Engineer: An arginine sits in a loop of the target, a HIT domain-containing protein, with tyrosines from a 63-residue minibinder gathered around it.

The target sequence is: MKDPYAHLNIRSFTFWDLYLHEQQYPYVGRSYAWAKRDANTVLEITAQEREELYTLIIPAWWKVLKQLFNPDRPNIACFGNEAPHLHYHLIPRYRHNVFVQGIPFTDPKPDKNYAPYEKRVLPVEVLCHIKEEMQSTIEKIVEELVSSQGDKTSFK

The starting binder sequence is: DFKVYDLYGEDEEGNPYYYVVFYYREDDDVYYLIIYFDLDGNVFKIDIYYLDDGEEILEITIR

Modelled complex:
Amino acid sequence: MKDPYAHLNIRSFTFWDLYLHEQQYPYVGRSYAWAKRDANTVLEITAQEREELYTLIIPAWWKVLKQLFNPDRPNIACFGNEAPHLHYHLIPRYRHNVFVQGIPFTDPKPDKNYAPYEKRVLPVEVLCHIKEEMQSTIEKIVEELVSSQGDKTSFK
Amino acid sequence: DFKVYDLYGEDEEGNPYYYVVFYYREDDDVYYLIIYFDLDGNVFKIDIYYLDDGEEILEITIR
């Protein structure tokens, strides 16, 4: 089946796909992890899904963003009201302006809830640039994280 | 390097507006001029930024 969001896919993992959110303003690198299994709510999450999400995907996503845009704090949430499928929102918060390819991004209330927020349509090349930067950056970070996890499981 | 964008936005309450971004880069100097228009074409905000080597040096907002 054709994935209508394939152009926003940052990286596929074993149990999740990591997507760039199309509504980037004001949170550069705002993403979501979408479960591959046909699951509805967080209450259905498996141990393997939790392990991959928390030990690999979220840390990798954060390290990518720290390198590219230097966010200050992640907001991680699982809702599912509009899209009733197991997925996690990964929302970076910024205490400074971020300038990307000729567009300024301003997080207006970094100490408050991420919503509501001012929405802006972005030039498609800006959205593509963000996705491509994250794609090109994440692979080495994932490799480093997996290697570190393998060492821990070896038990010397 | 010079770019102009003409784009749509909505404030936190969902009120629509248009904004035009003028972006200019020469070496390490980057200049932004952003003009915001309501649906009637009235300017209601202008943002001006100047960056030197990626550092925000100047930010002016005119309402």

How do the two meet?

Analyst: The structures are computed, and every effect on binding is a prediction from them, with nothing measured. That arginine is target R120, contacted by binder Y17, Y19 and Y36. The binder's first strand makes backbone hydrogen bonds with target K119 and V121, while its later strands cover target F99, G102 and P104 and reach N97.

Engineer: The starting binder is our incumbent. What happens with E10V and I34S together, written E10->V/I34->S?

Analyst: The pair is predicted to be deleterious, and the candidate has no reliable placement. Binder E10 pairs its backbone with target K119, which valine could also do. Binder I34 rests on target P104, where a small, polar serine would offer less surface. Either substitution could contribute.

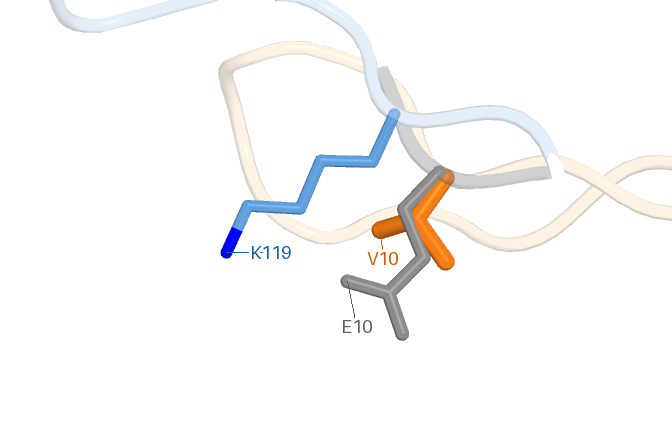
Binder E10->V beside target K119, with the old side chain gray, the new one orange and target residues blue. Throughout, dashed lines are the polar contacts of just the one model drawn; a bond that most other predictions lack is treated as absent in the text.

Engineer: What about D11->N/Y50->R?

Analyst: The modelled interaction gets much weaker, and the pose is uncertain. Binder D11 only grazes target Y117 and E118, and binder Y50 has no consistent target partner, so the contacts don't explain the loss.

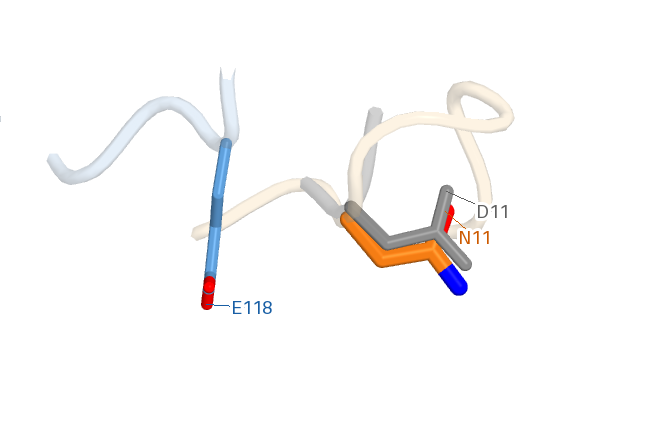
Binder D11->N near target E118.

Engineer: How does E56->L/I62->F fare?

Analyst: It is far inferior by the score, with no dependable pose. In the fifth strand, binder E56 hydrogen-bonds to target N97 and lies against F99, whereas binder I62 makes no regular contact. Leucine cannot supply that hydrogen bond, which may be part of the cost.

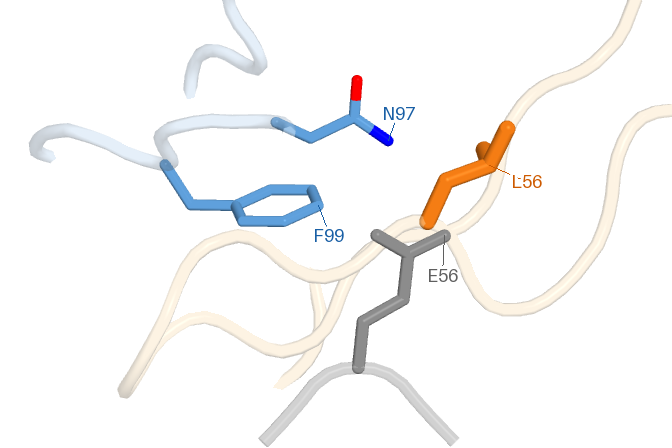
Binder E56->L overlaid on the earlier pose, with target N97 and F99.

Engineer: And G9->E/E56->L?

Analyst: That is predicted to diminish binding sharply. Besides removing the carboxylate that meets target N97, it adds a side chain where binder G9 skims target K119 and R120. Crowding is possible, but there is no trustworthy pose to check.

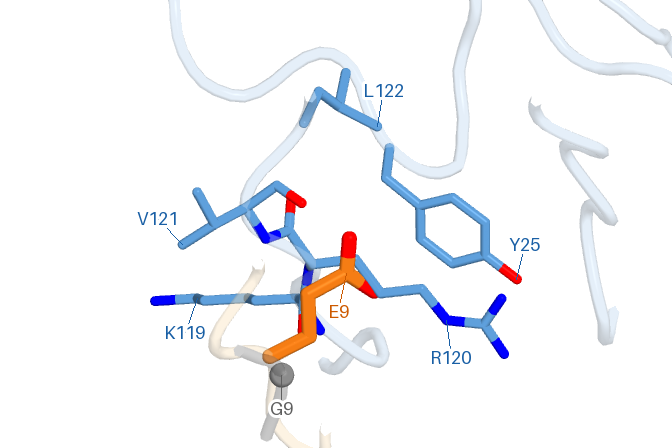
Binder G9->E overlaid on the earlier pose, near target K119, R120 and V121.

Engineer: What does V21->P/E56->L do?

Analyst: It is predicted to be strongly deleterious, and its position on the target is unresolved. Binder V21 lightly touches target G102 and I103 from the second strand. Proline could disrupt that strand, though its effect can't be separated from that of E56->L.

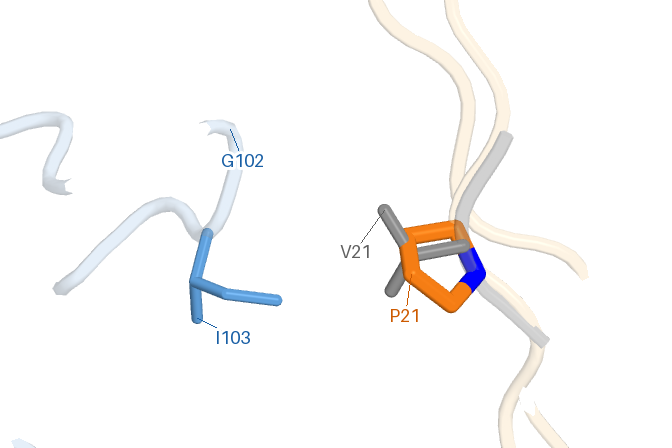
Binder V21->P near target G102 and I103.

Engineer: Take I34->W alone.

Analyst: The modelled interaction weakens, and no convincing pose emerges. Tryptophan is much bulkier than the isoleucine that meets target P104. With the serine candidate also losing, I infer that this spot may prefer a medium-sized hydrophobic side chain.

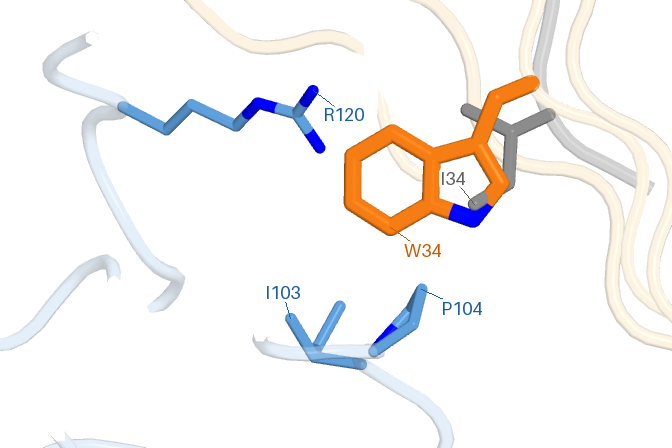
Binder I34->W with target I103, P104 and R120.

Engineer: How about E10->P?

Analyst: Predicted binding falls steeply, leaving the placement in doubt. Binder E10 holds target K119 through the backbone. Proline has no amide hydrogen to donate and restricts backbone geometry, so it plausibly spoils that pairing.

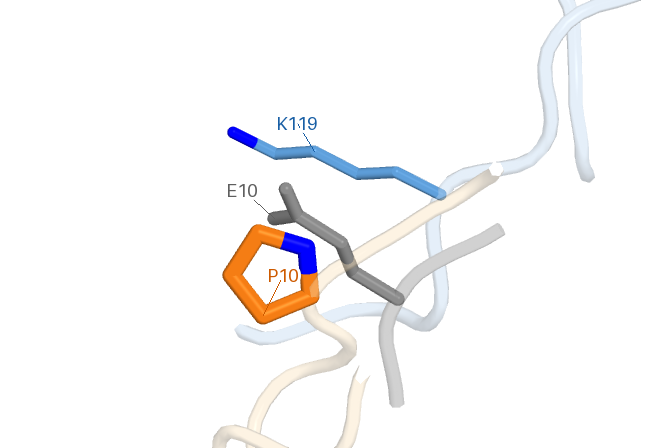
Binder E10->P overlaid on the earlier pose, beside target K119.

Engineer: What comes of K3->Q/E12->W?

Analyst: This candidate is inferior by the score, so the start remains the incumbent. Binder K3 hardly reaches target Q101, but binder E12, in a loop, forms a salt bridge with target K109 and leans on P116 and Y117. Tryptophan may fit poorly there, although two substitutions and an unsettled pose leave that open.

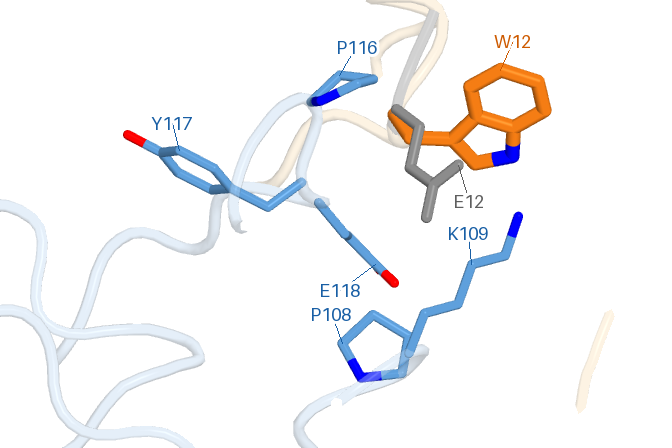
Binder E12->W near target K109, P116 and Y117.

Engineer: And Y8->P/Y36->F?

Analyst: The pair is predicted to boost binding and becomes the incumbent. Binder P8 keeps the tyrosine's packing and backbone hydrogen bond with target V121, presumably through its carbonyl, which proline still offers. Binder F36 stays against target R120 but gives up the hydrogen bond. Elsewhere, binder L7 gains contact with target V121 and L122, and binder Y17 bonds to the backbone of target K119. Proline may steady the strand in a useful shape, but neither substitution can take the credit alone.

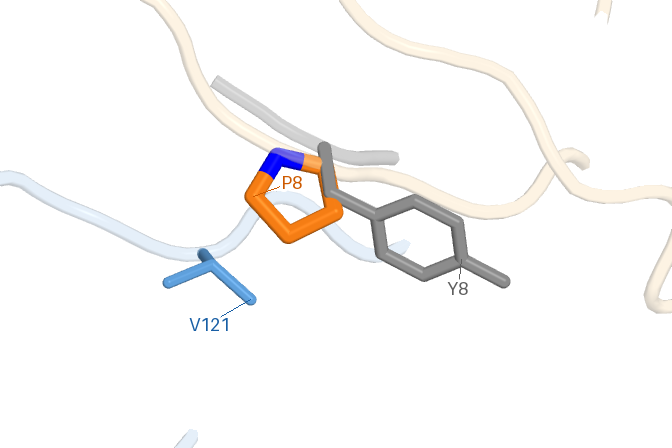
Binder Y8->P beside target V121.

Engineer: On that background, what does E12->A do?

Analyst: The modelled interaction gets stronger, and the alanine is carried forward. Binder E12 bridges to target K109 and touches Y117, whereas A12 lies against both target P116 and Y117. The salt bridge goes, as does binder Y17's bond to target K119. A small side chain seems to suit this loop more than a charge does, which also fits the tryptophan result.

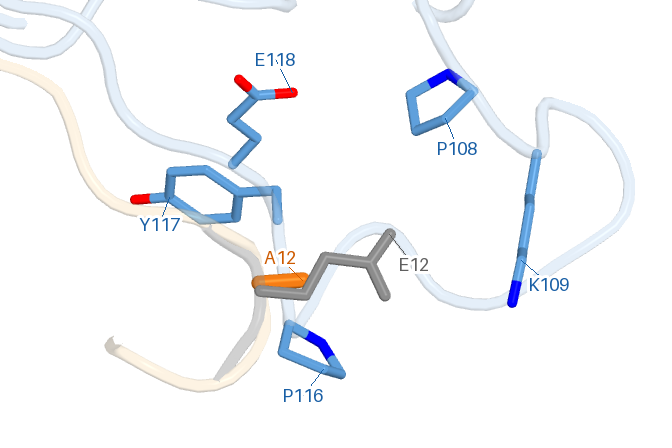
Binder E12->A near target K109, P116 and Y117.

Engineer: What about V21->L/Y32->V?

Analyst: This is predicted to be beneficial, and both substitutions join the incumbent. Binder L21 packs against target I103, which valine only brushed. Binder V32 gives up the tyrosine's packing on target F99, G102 and P104, just skimming the latter two. Binder Y5 gains a hydrogen bond to target E125, while binder A12 slips off target P116. Leucine's reach may help, and the smaller neighbor may make room for it, but their shares are unknown.

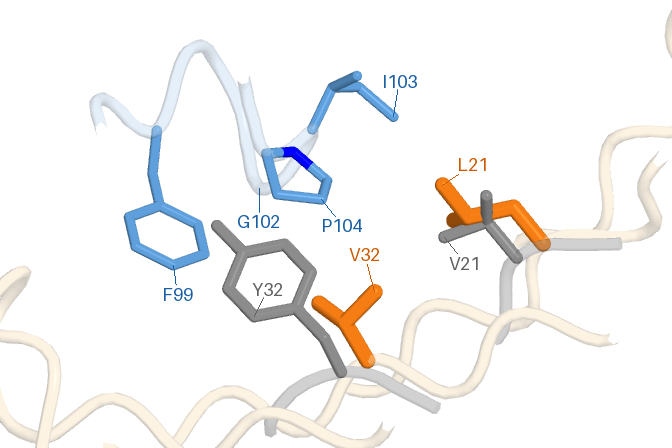
Binder V21->L/Y32->V with target F99, G102, I103 and P104.

Engineer: How does L51->Y/E56->L compare?

Analyst: By the score, it is inferior to the incumbent. Both new side chains still meet target F99, but position 56 loses its hydrogen bond to target N97. Binder A12 regains target P116, yet binder Y5 and I34 come away from target I103 and P104, and binder Y17 loses its bond to target R120. Changes around F99 appear to unsettle the wider interface.

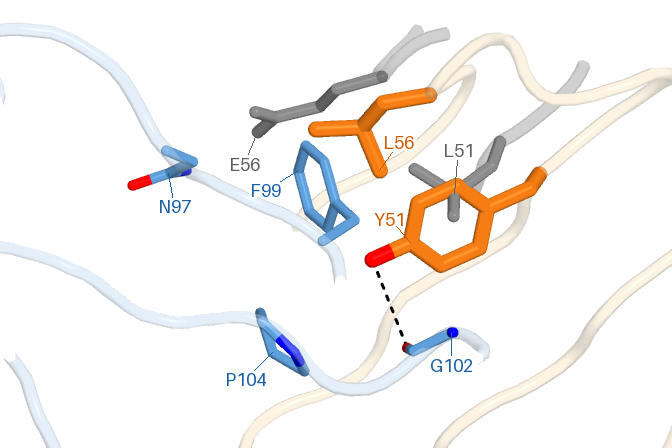
Binder L51->Y/E56->L with target N97, F99, G102 and P104.

Engineer: Consider I34->W/N42->K.

Analyst: It is predicted to diminish binding. Binder W34 keeps contact with target P104 and extends to R120, while binder Y19 loses its packing on that arginine, perhaps displaced by the large ring. Binder position 42 has no lasting target contact with either residue.

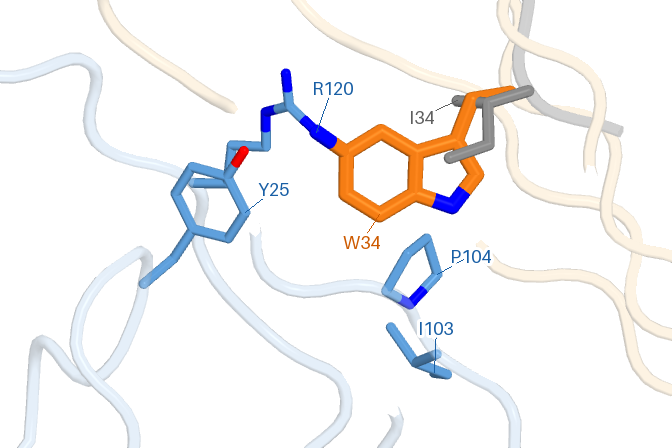
Binder I34->W among target Y25, I103, P104 and R120.

Engineer: And P16->K/I34->W?

Analyst: The modelled interaction is weaker here too. Binder position 16 stays out of the interface, while binder W34 spreads across target Y25, P104 and R120, and binder Y5 loses target I103. Tryptophan touches more of the target than isoleucine does, apparently at the expense of the fit nearby.

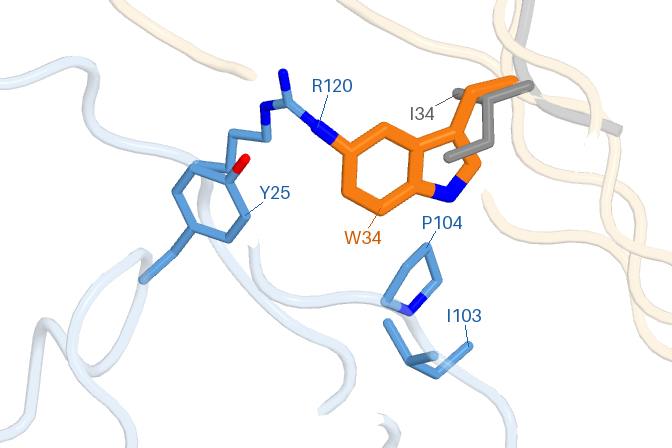
Binder I34->W with target Y25, I103, P104 and R120.

Engineer: What happens with L21->Y?

Analyst: That substitution is predicted to be deleterious. Binder Y21 retains the packing on target I103 and adds hydrogen bonds to the backbone of target G102 and I103, but binder Y5 no longer rests on I103. The new bonds seemingly don't repay the cost of accommodating a ring.

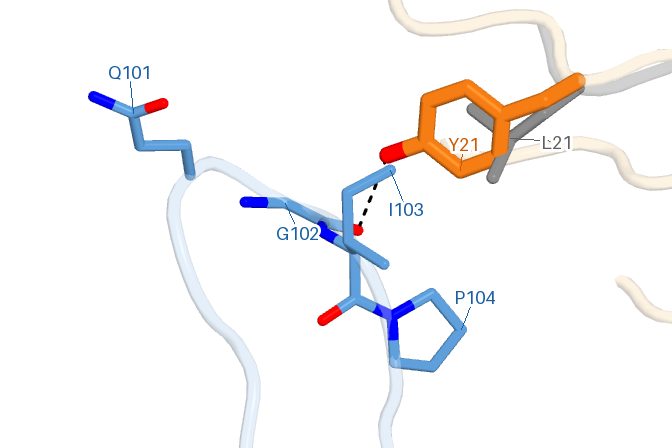
Binder L21->Y beside target Q101, G102, I103 and P104.

Engineer: How about L51->A/R63->N?

Analyst: The modelled interaction gets far weaker. Binder L51 covers target F99, whereas A51 only grazes target G102. Binder Y5 and I34 lose target I103 and P104, and binder Y23 trades packing on target G102 for a bond to the backbone of Q101. With binder position 63 out of steady contact, the missing leucine is the likelier cause, though it isn't tested alone.

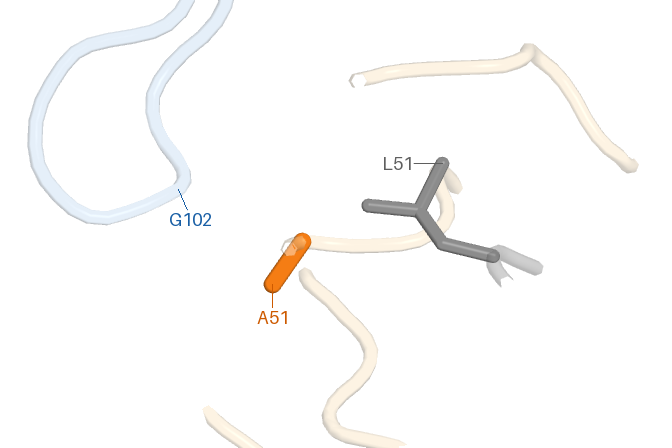
Binder L51->A near target G102, with the old binder overlaid on the new pose.

Engineer: What does R25->K do?

Analyst: It is predicted to be neutral, and the incumbent stays. The swap preserves a positive charge at a binder position with no consistent target contact. Binder A12 picks up target P116 again, to no evident advantage.

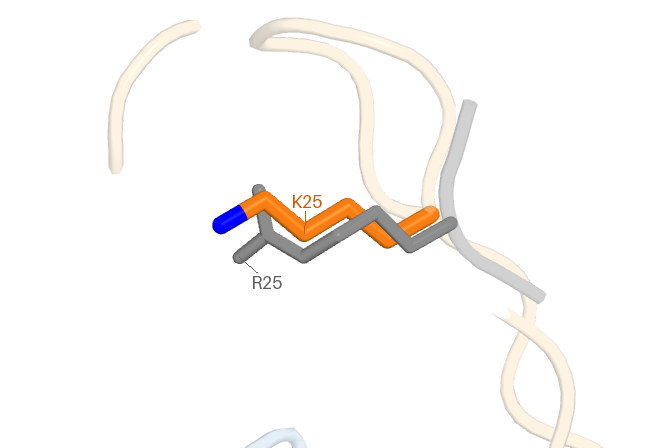
Binder R25->K, with no target residue close enough to draw.

Engineer: And D11->N by itself?

Analyst: Predicted binding is essentially unchanged, so it isn't adopted. Asparagine, like aspartate, merely brushes target Y117 and E118. This points toward Y50->R as the problem in the earlier pair, although the background now differs.

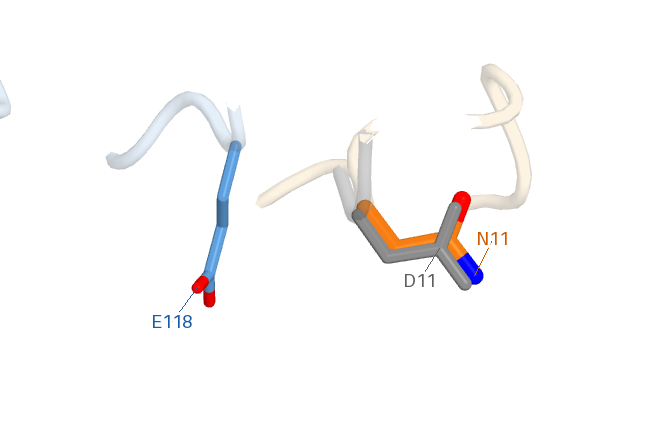
Binder D11->N beside target E118.

Engineer: Which design comes out best overall?

Analyst: The incumbent carrying Y8->P/E12->A/V21->L/Y32->V/Y36->F is far superior to the start by the score, and its interface is predicted with confidence.

Its sequence is: DFKVYDLPGEDAEGNPYYYVLFYYREDDDVYVLIIFFDLDGNVFKIDIYYLDDGEEILEITIR

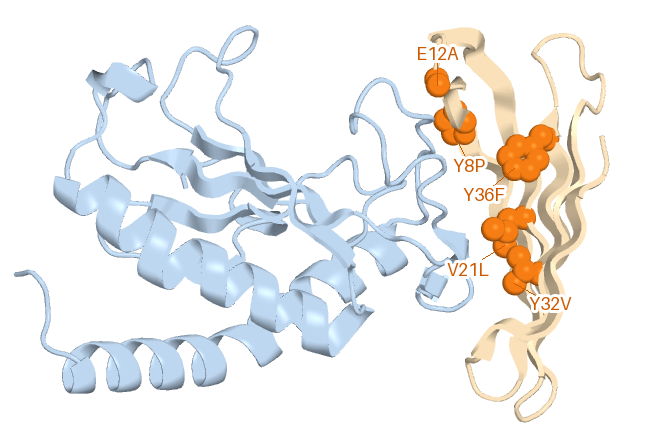
The whole final complex, with the target pale blue, the binder pale orange and side chains that differ from the start as orange spheres.

Engineer: What does this target want from a binder?

Analyst: The predictions favor a strand that pairs with the backbone of target K119 and V121, through binder positions 10 and 8. Proline is compatible with that pairing at 8 and disfavored at 10. Nearby, binder Y5 and L7 cover target P123, and a small alanine at 12 sits against target Y117. Around target R120, the favored design keeps aromatic rings at binder 17, 19 and 36, with no apparent need for a hydroxyl at 36.

On the other patch, the predictions favor medium-sized aliphatic side chains: binder L21 on target I103, alongside a small binder V32, then binder I34 on target P104 and binder L51 on target F99. Binder Y49 spans F99 and P104, and binder E56 and E59 hydrogen-bond to target N97.

They argue against tryptophan at binder 34 and tyrosine at 21, however many contacts those add. More tentatively, because the evidence comes from paired substitutions, they also disfavor shrinking binder 34 or 51, enlarging 12, or replacing the glutamate at 56 with leucine.